# Designing a minibinder for a bacterial antitoxin SocA-like Panacea domain-containing protein

Target sequence: MLNERKVTQMAAYFLHKRGGRMSHLKLMKLLYLADRESLRLYGLSMSGDCMVSMPHGPVLSMTLNLMDGDVESLPGGWESFISAKENHELALKTELQADTLDELSKADTDVLETIWQQFGNLSRWQIRDYTHQHCPEWEDPHGSSKPIGFEKLFQALGRSSDEAKRLADHIGEQHHIDELFATL

Starting binder sequence: SNLEATNALLALGRVIAELLDKGFDRDSPEVRKALERVETLYRILMATPEVSIGTKARVQRVRDRVNS

The predicted pose of the binder on its target:
């Protein structure tokens, strides 16, 4: 289940590194690749979002809705820190302080920095092309969208069929725990 | 259900062990969140008369282990 505070802080990290604003397409690809790397290393995403193949590459589903203003942001969440989309860009609304990023562990910031070092200087189109060519979990949806299952994603990350299924089941288990706590 | 809460607590115990094995410290947000959830489920299950003595003992062992 999406952790809106955490994905907001991930986005704020990248926006800060870019000087405060960035193309929404580029930001989405950086966020996707960060979750992908966390899944590769730890078997869990940072954001807890679902993943979808779109014509311009894979995206984080609920995060895309937040970027587009299609869902209501939680208090202290996305809209508290990230501007509405203007001229295809998103910007930080407020100055970052070291204590503002309390959802990001050291392991998280190491992943974000790794992704920034590899992709931060690429154009939005270069990153999109990378995801088309090097993310086998992405399927061309031919003008539509297609969910990316975690089992397929773990196989694309190099896990055997049995390991991919076990890891995907663990993700599903965490989603059920989140749902349980939402009803408590 | 009490079964869902029990299974969730047991799963969180495994998650905590895995995170610590991978180098997360106990102060990390991920470990703190999981520990808080274990404690919440523990209090609920221990306060529930319908939960068997055996189940209460199982969840207590996991809760004690993750806090050691």

All structures and binding effects here are computed predictions, not experimental findings.

## Design 1: p.Leu41Val

Problem: How does p.Leu41Val, in binder helix 2, affect the starting design?

Solution: It is predicted to bind far worse. Leu41 packs against target Phe181, whereas the variant has no reliable pose. Shorter, branched valine probably cannot cover that aromatic ring as well.

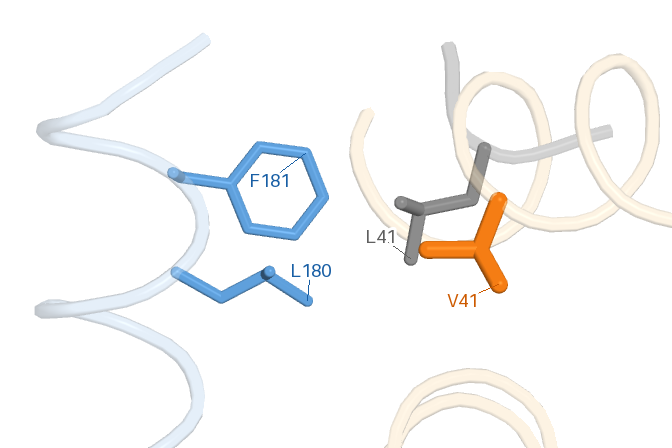
p.Leu41Val near target Leu180 and Phe181, with the old side chain gray, the new one orange and target residues blue. The close-ups each come from a single predicted structure, whose polar contacts are dashed; the text counts only contacts that most of the models share.

## Design 2: p.Val15His

Problem: What does p.Val15His do in helix 1?

Solution: It is predicted to improve binding and becomes the current lead. Valine only grazes target Gln174; histidine packs against target Leu44, His170 and Gln174 and hydrogen-bonds to His170. This partly polar patch seems to suit a hydrogen-bonding side chain.

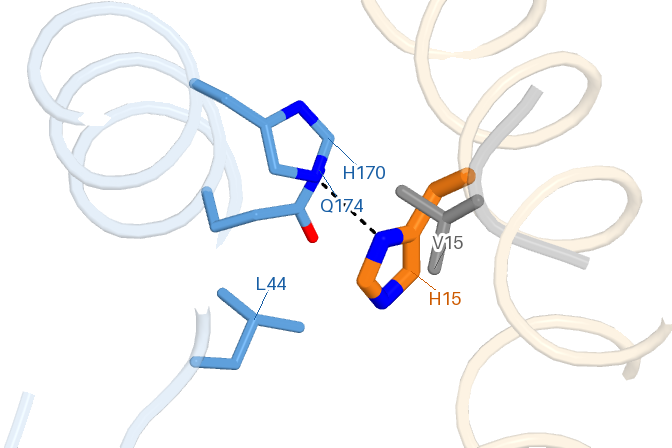
p.Val15His with target Leu44, His170 and Gln174.

## Design 3: p.Arg37Met

Problem: How does the current lead respond to p.Arg37Met in helix 2?

Solution: The mutation is predicted to impair binding severely. Arg37 forms a salt bridge with target Asp178 and lies against Phe181. Methionine gives no dependable pose, probably because it offers a hydrophobic chain without the charge.

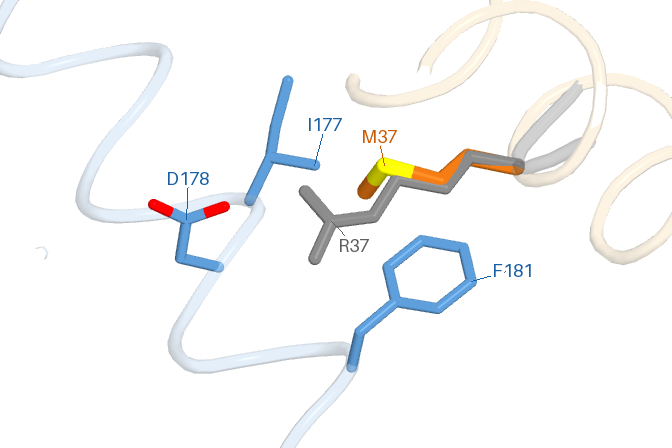
p.Arg37Met overlaid on the lead's pose, with target Ile177, Asp178 and Phe181.

## Design 4: p.Phe24Leu/p.Arg37Met

Problem: What if the loop mutation p.Phe24Leu accompanies p.Arg37Met?

Solution: The pair is predicted to bind far worse, with no trustworthy pose. Phe24 normally rests on target Tyr42 and Ala107, but p.Arg37Met is damaging alone, so leucine's effect cannot be judged.

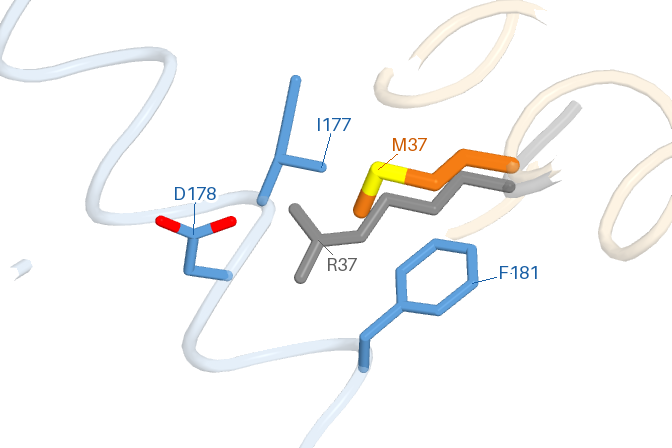
p.Arg37Met with target Ile177, Asp178 and Phe181.

## Design 5: p.Glu30Lys

Problem: What follows from the charge reversal p.Glu30Lys in helix 2?

Solution: This design is predicted to bind much worse. Glu30 pairs with target Lys6, despite the nearby negative Asp108. Lysine loses that salt bridge and merely brushes target Leu44, while binder Arg37 gains packing on target Ile177. Pairing with Lys6 apparently matters more than avoiding Asp108.

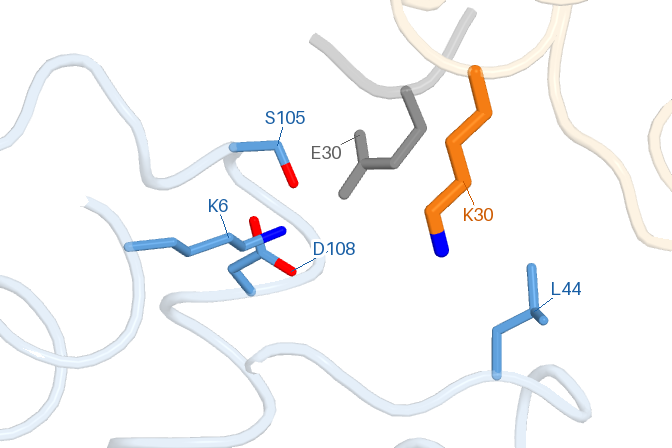
p.Glu30Lys with target Lys6, Leu44, Ser105 and Asp108.

## Design 6: p.Arg32Gln

Problem: Does p.Arg32Gln, in helix 2, change anything?

Solution: It is predicted to impair binding. Arginine lightly touches target Asp102, while glutamine makes no lasting contact. A weak electrostatic attraction may be lost.

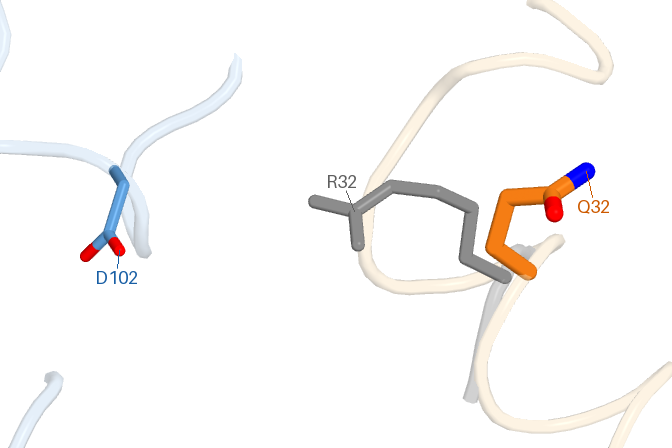
p.Arg32Gln with target Asp102.

## Design 7: p.Glu4Gln/p.Ala8His

Problem: How do p.Glu4Gln and p.Ala8His act together in helix 1?

Solution: They are predicted to impair binding greatly, leaving the pose uncertain. In the current lead, Glu4 skims target Leu180 and Ala8 sits against target Ile177. Histidine may crowd that spot, although neither mutation is tested alone.

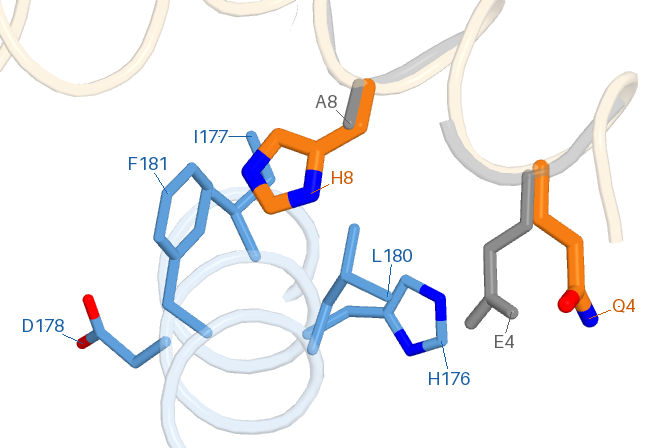
p.Glu4Gln/p.Ala8His overlaid on the lead's pose, with target Ile177, Leu180 and their neighbors.

## Design 8: p.Glu30Ile/p.Arg37Leu

Problem: What happens when p.Glu30Ile/p.Arg37Leu makes helix 2 more hydrophobic?

Solution: The design is predicted to bind far worse and has no reliable pose. Neither new side chain can form the old salt bridges to target Lys6 and Asp178. That probably explains the loss, though each mutation's share is unknown.

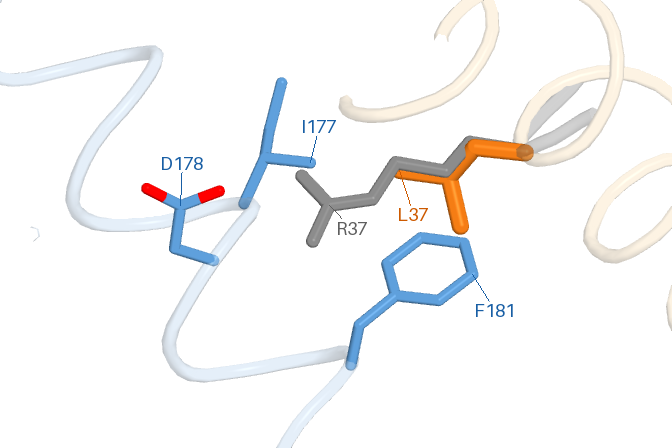
p.Arg37Leu overlaid on the lead's pose, with target Ile177, Asp178 and Phe181.

## Design 9: p.Glu18Met

Problem: What is the effect of p.Glu18Met in helix 1?

Solution: The variant is predicted to bind better and takes over as the current lead, retaining His15. Glutamate only skirts target Arg166 and His170; methionine packs against target Leu44 and His170. Its flexible, nonpolar chain likely covers that leucine better.

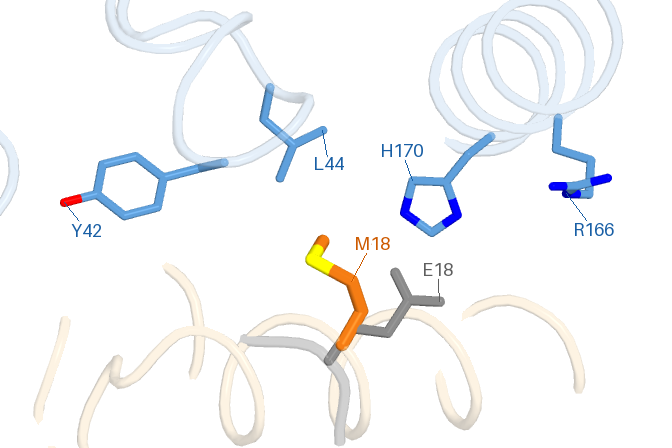
p.Glu18Met with target Tyr42, Leu44, Arg166 and His170.

## Design 10: p.Arg14Glu/p.Glu30Asp

Problem: How does p.Arg14Glu/p.Glu30Asp, which alters both helices 1 and 2, compare?

Solution: The pair is predicted to improve binding, and both mutations join the current lead. Position 14 gives up its salt bridge to target Glu173 and any stable contact. Asp30, like glutamate, pairs with target Lys6 near Asp108, and binder Pro29 gains packing on target Glu103. These contacts do not clearly explain the gain or assign it to either mutation.

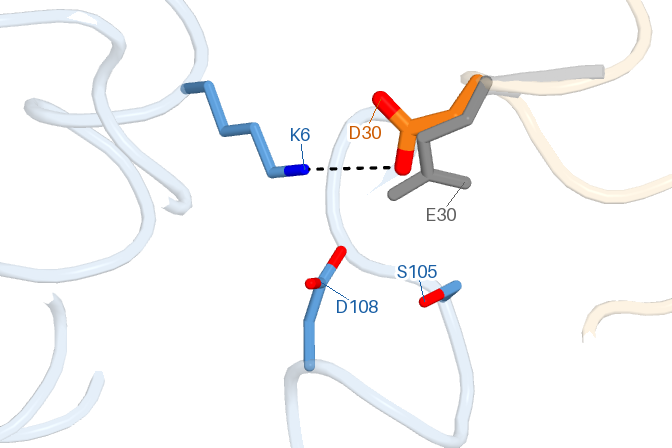
p.Glu30Asp with target Lys6, Ser105 and Asp108.

## Design 11: p.Leu12Phe

Problem: What does p.Leu12Phe do in helix 1?

Solution: It is predicted to impair binding sharply. Leu12 nestles against target Ile177, but phenylalanine yields no dependable pose. Its rigid ring is probably too bulky here.

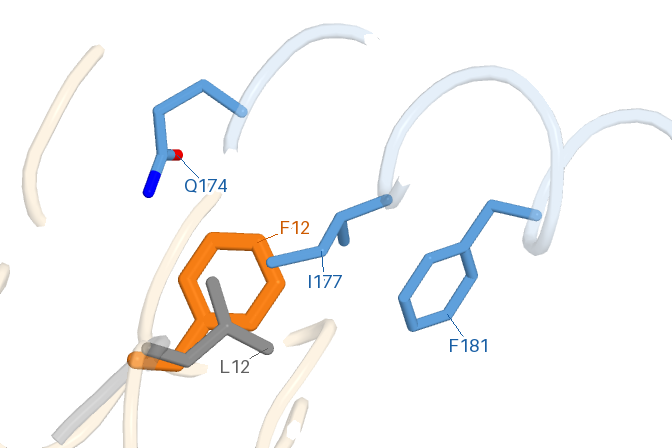
p.Leu12Phe with target Gln174, Ile177 and Phe181.

## Design 12: p.Ala8Lys

Problem: How does p.Ala8Lys fare in helix 1?

Solution: This variant is predicted to bind far worse. Alanine's fit against target Ile177 gives way to an uncertain pose. Together with the His8 design, this suggests that the site needs a small, nonpolar residue.

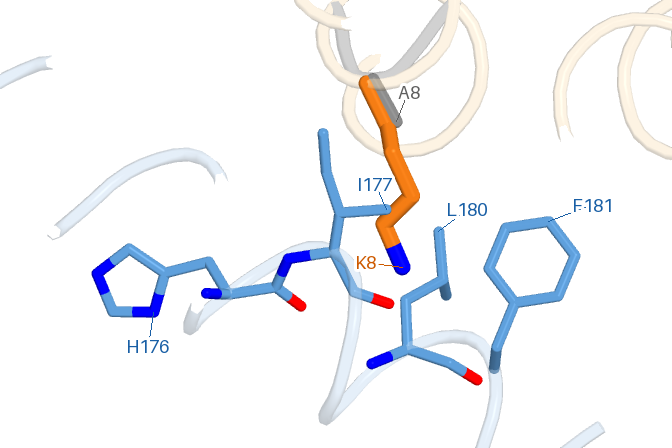
p.Ala8Lys overlaid on the lead's pose, with target His176, Ile177, Leu180 and Phe181.

## Design 13: p.Ala11Glu

Problem: What comes of p.Ala11Glu, also in helix 1?

Solution: Predicted binding is about the same, so the current lead stays. Alanine grazes target Glu173, Gln174 and Ile177; glutamate packs against Glu173. Added contact may be offset by the like charges.

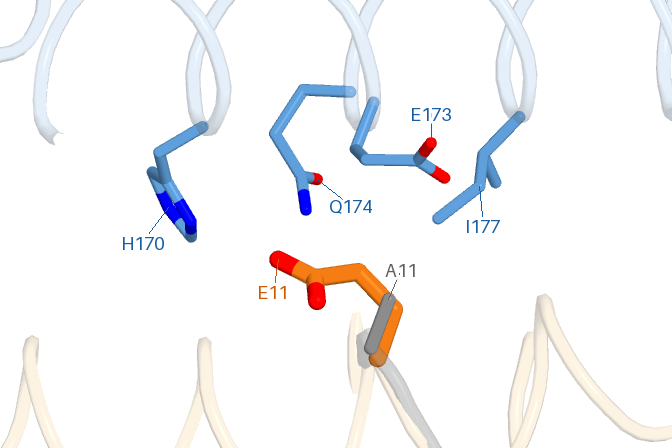
p.Ala11Glu with target His170, Glu173, Gln174 and Ile177.

## Design 14: p.Phe24Leu/p.Ser28Arg

Problem: How does p.Phe24Leu/p.Ser28Arg, in the binder's loop, affect binding?

Solution: It is predicted to impair binding heavily, with no credible pose. In the current lead, Phe24 lies on target Tyr42 and Ala107, and Ser28 brushes target Ser105. Lost aromatic packing, arginine's bulk or both could be responsible.

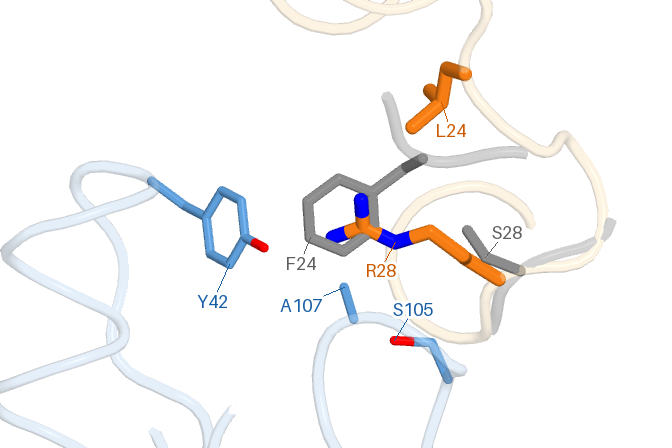
p.Phe24Leu/p.Ser28Arg overlaid on the lead's pose, with target Tyr42, Ser105 and Ala107.

## Design 15: p.Pro29Phe

Problem: What does p.Pro29Phe do at the start of helix 2?

Solution: The design is predicted to bind much worse. Proline packs against target Glu103 and Ser105; phenylalanine keeps only Glu103. Binder Met18 gains packing on target His170, but binder Lys22 approaches the likewise positive target Arg159. Losing compact, rigid proline may shift the binder.

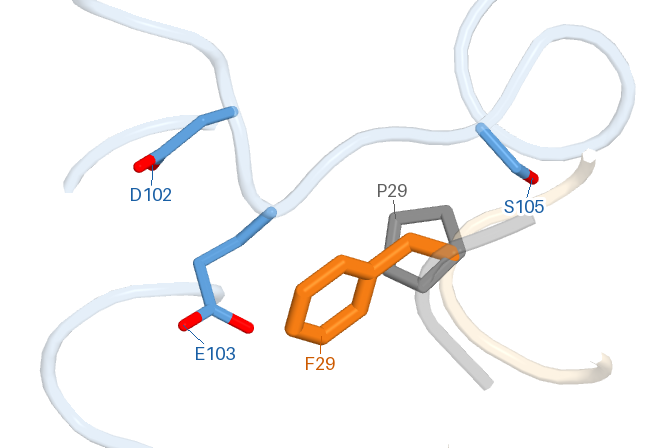
p.Pro29Phe with target Asp102, Glu103 and Ser105.

## Design 16: p.Asp30Glu

Problem: What if p.Asp30Glu restores the original residue in helix 2?

Solution: The reversal is predicted to impair binding. Both acids pair with target Lys6 and sit near Asp108, so the contacts do not explain the difference. It does isolate a preference for aspartate in the current lead, perhaps because the shorter chain is less mobile.

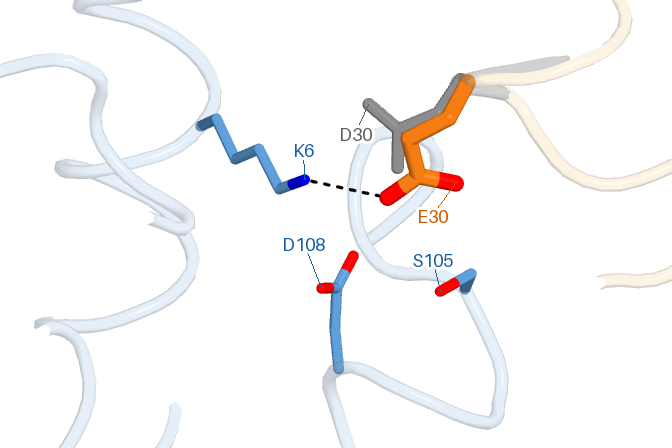
p.Asp30Glu with target Lys6, Ser105 and Asp108.

## Design 17: p.Leu19Ser

Problem: How does p.Leu19Ser, in helix 1, compare?

Solution: It is predicted to bind worse. Leucine's light touch on target Leu44 disappears, although binder Met18 gains packing on target His170. Small, polar serine may weaken this hydrophobic patch or the helix itself.

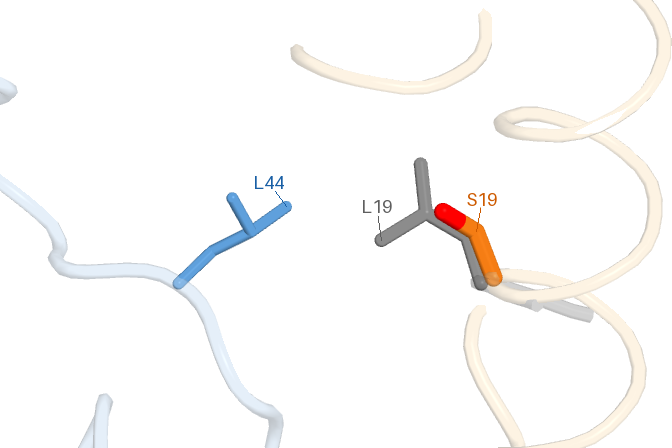
p.Leu19Ser with target Leu44.

## Design 18: p.His15Thr

Problem: What results from p.His15Thr in helix 1?

Solution: Predicted binding is essentially unchanged, and the current lead keeps histidine. Threonine loses the packing on target Leu44 and His170 but still lies against Gln174, and hydrogen-bonds to it instead of His170. Since threonine resembles the original valine in shape, hydrogen bonding may matter more than size.

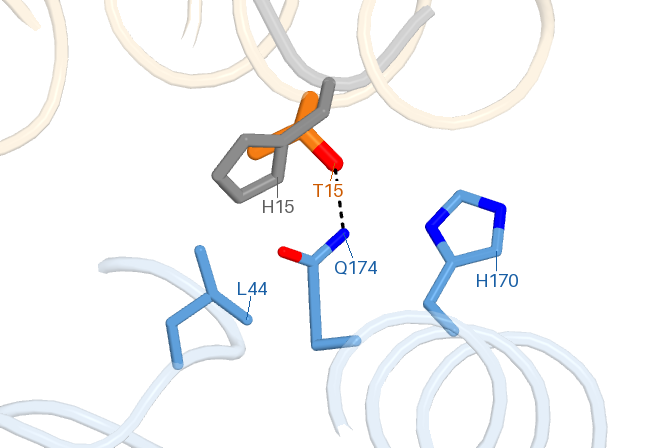
p.His15Thr with target Leu44, His170 and Gln174.

## What this target wants from a binder

The best design overall is Design 10, which carries p.Arg14Glu/p.Val15His/p.Glu18Met/p.Glu30Asp. It is predicted to bind far better than the starting design, with a confidently modelled interface.

Its sequence: SNLEATNALLALGEHIAMLLDKGFDRDSPDVRKALERVETLYRILMATPEVSIGTKARVQRVRDRVNS

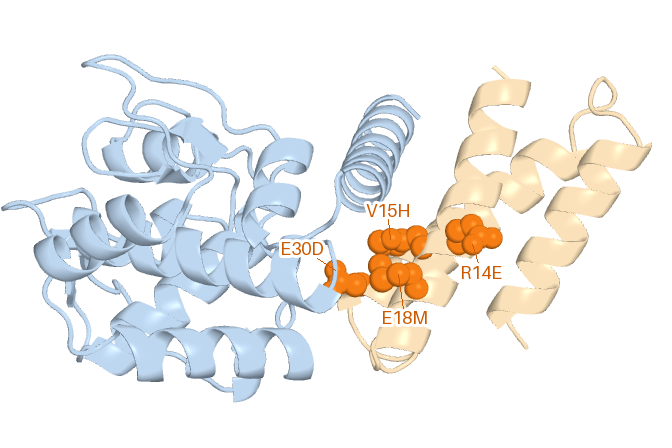
The whole complex, with the target pale blue, the binder pale orange and side chains that differ from the start as orange spheres.

The predictions favor closely fitted nonpolar side chains around target Ile177 and Phe181. Small Ala8 and aliphatic Leu12 meet the isoleucine, while Leu41 meets the phenylalanine, alongside Thr40, which is never varied. Near target Leu44, His170 and Gln174, they favor a hydrogen-bonding residue at binder position 15 and hydrophobic Met18 and Leu19.

Binder Lys22 and Phe24 cover target Tyr42, though neither is tested alone, and compact Pro29 suits target Glu103 and Ser105. The favored charges are an acid at position 30, preferably aspartate, for target Lys6, Arg37 for target Asp178, and Arg32 near target Asp102. The starting salt bridge from position 14 appears dispensable, and position 11 tolerates glutamate.

The predictions argue against larger side chains at binder positions 8, 12 and 29, shortening Leu19 or Leu41, and removing the charges at positions 30, 32 and 37.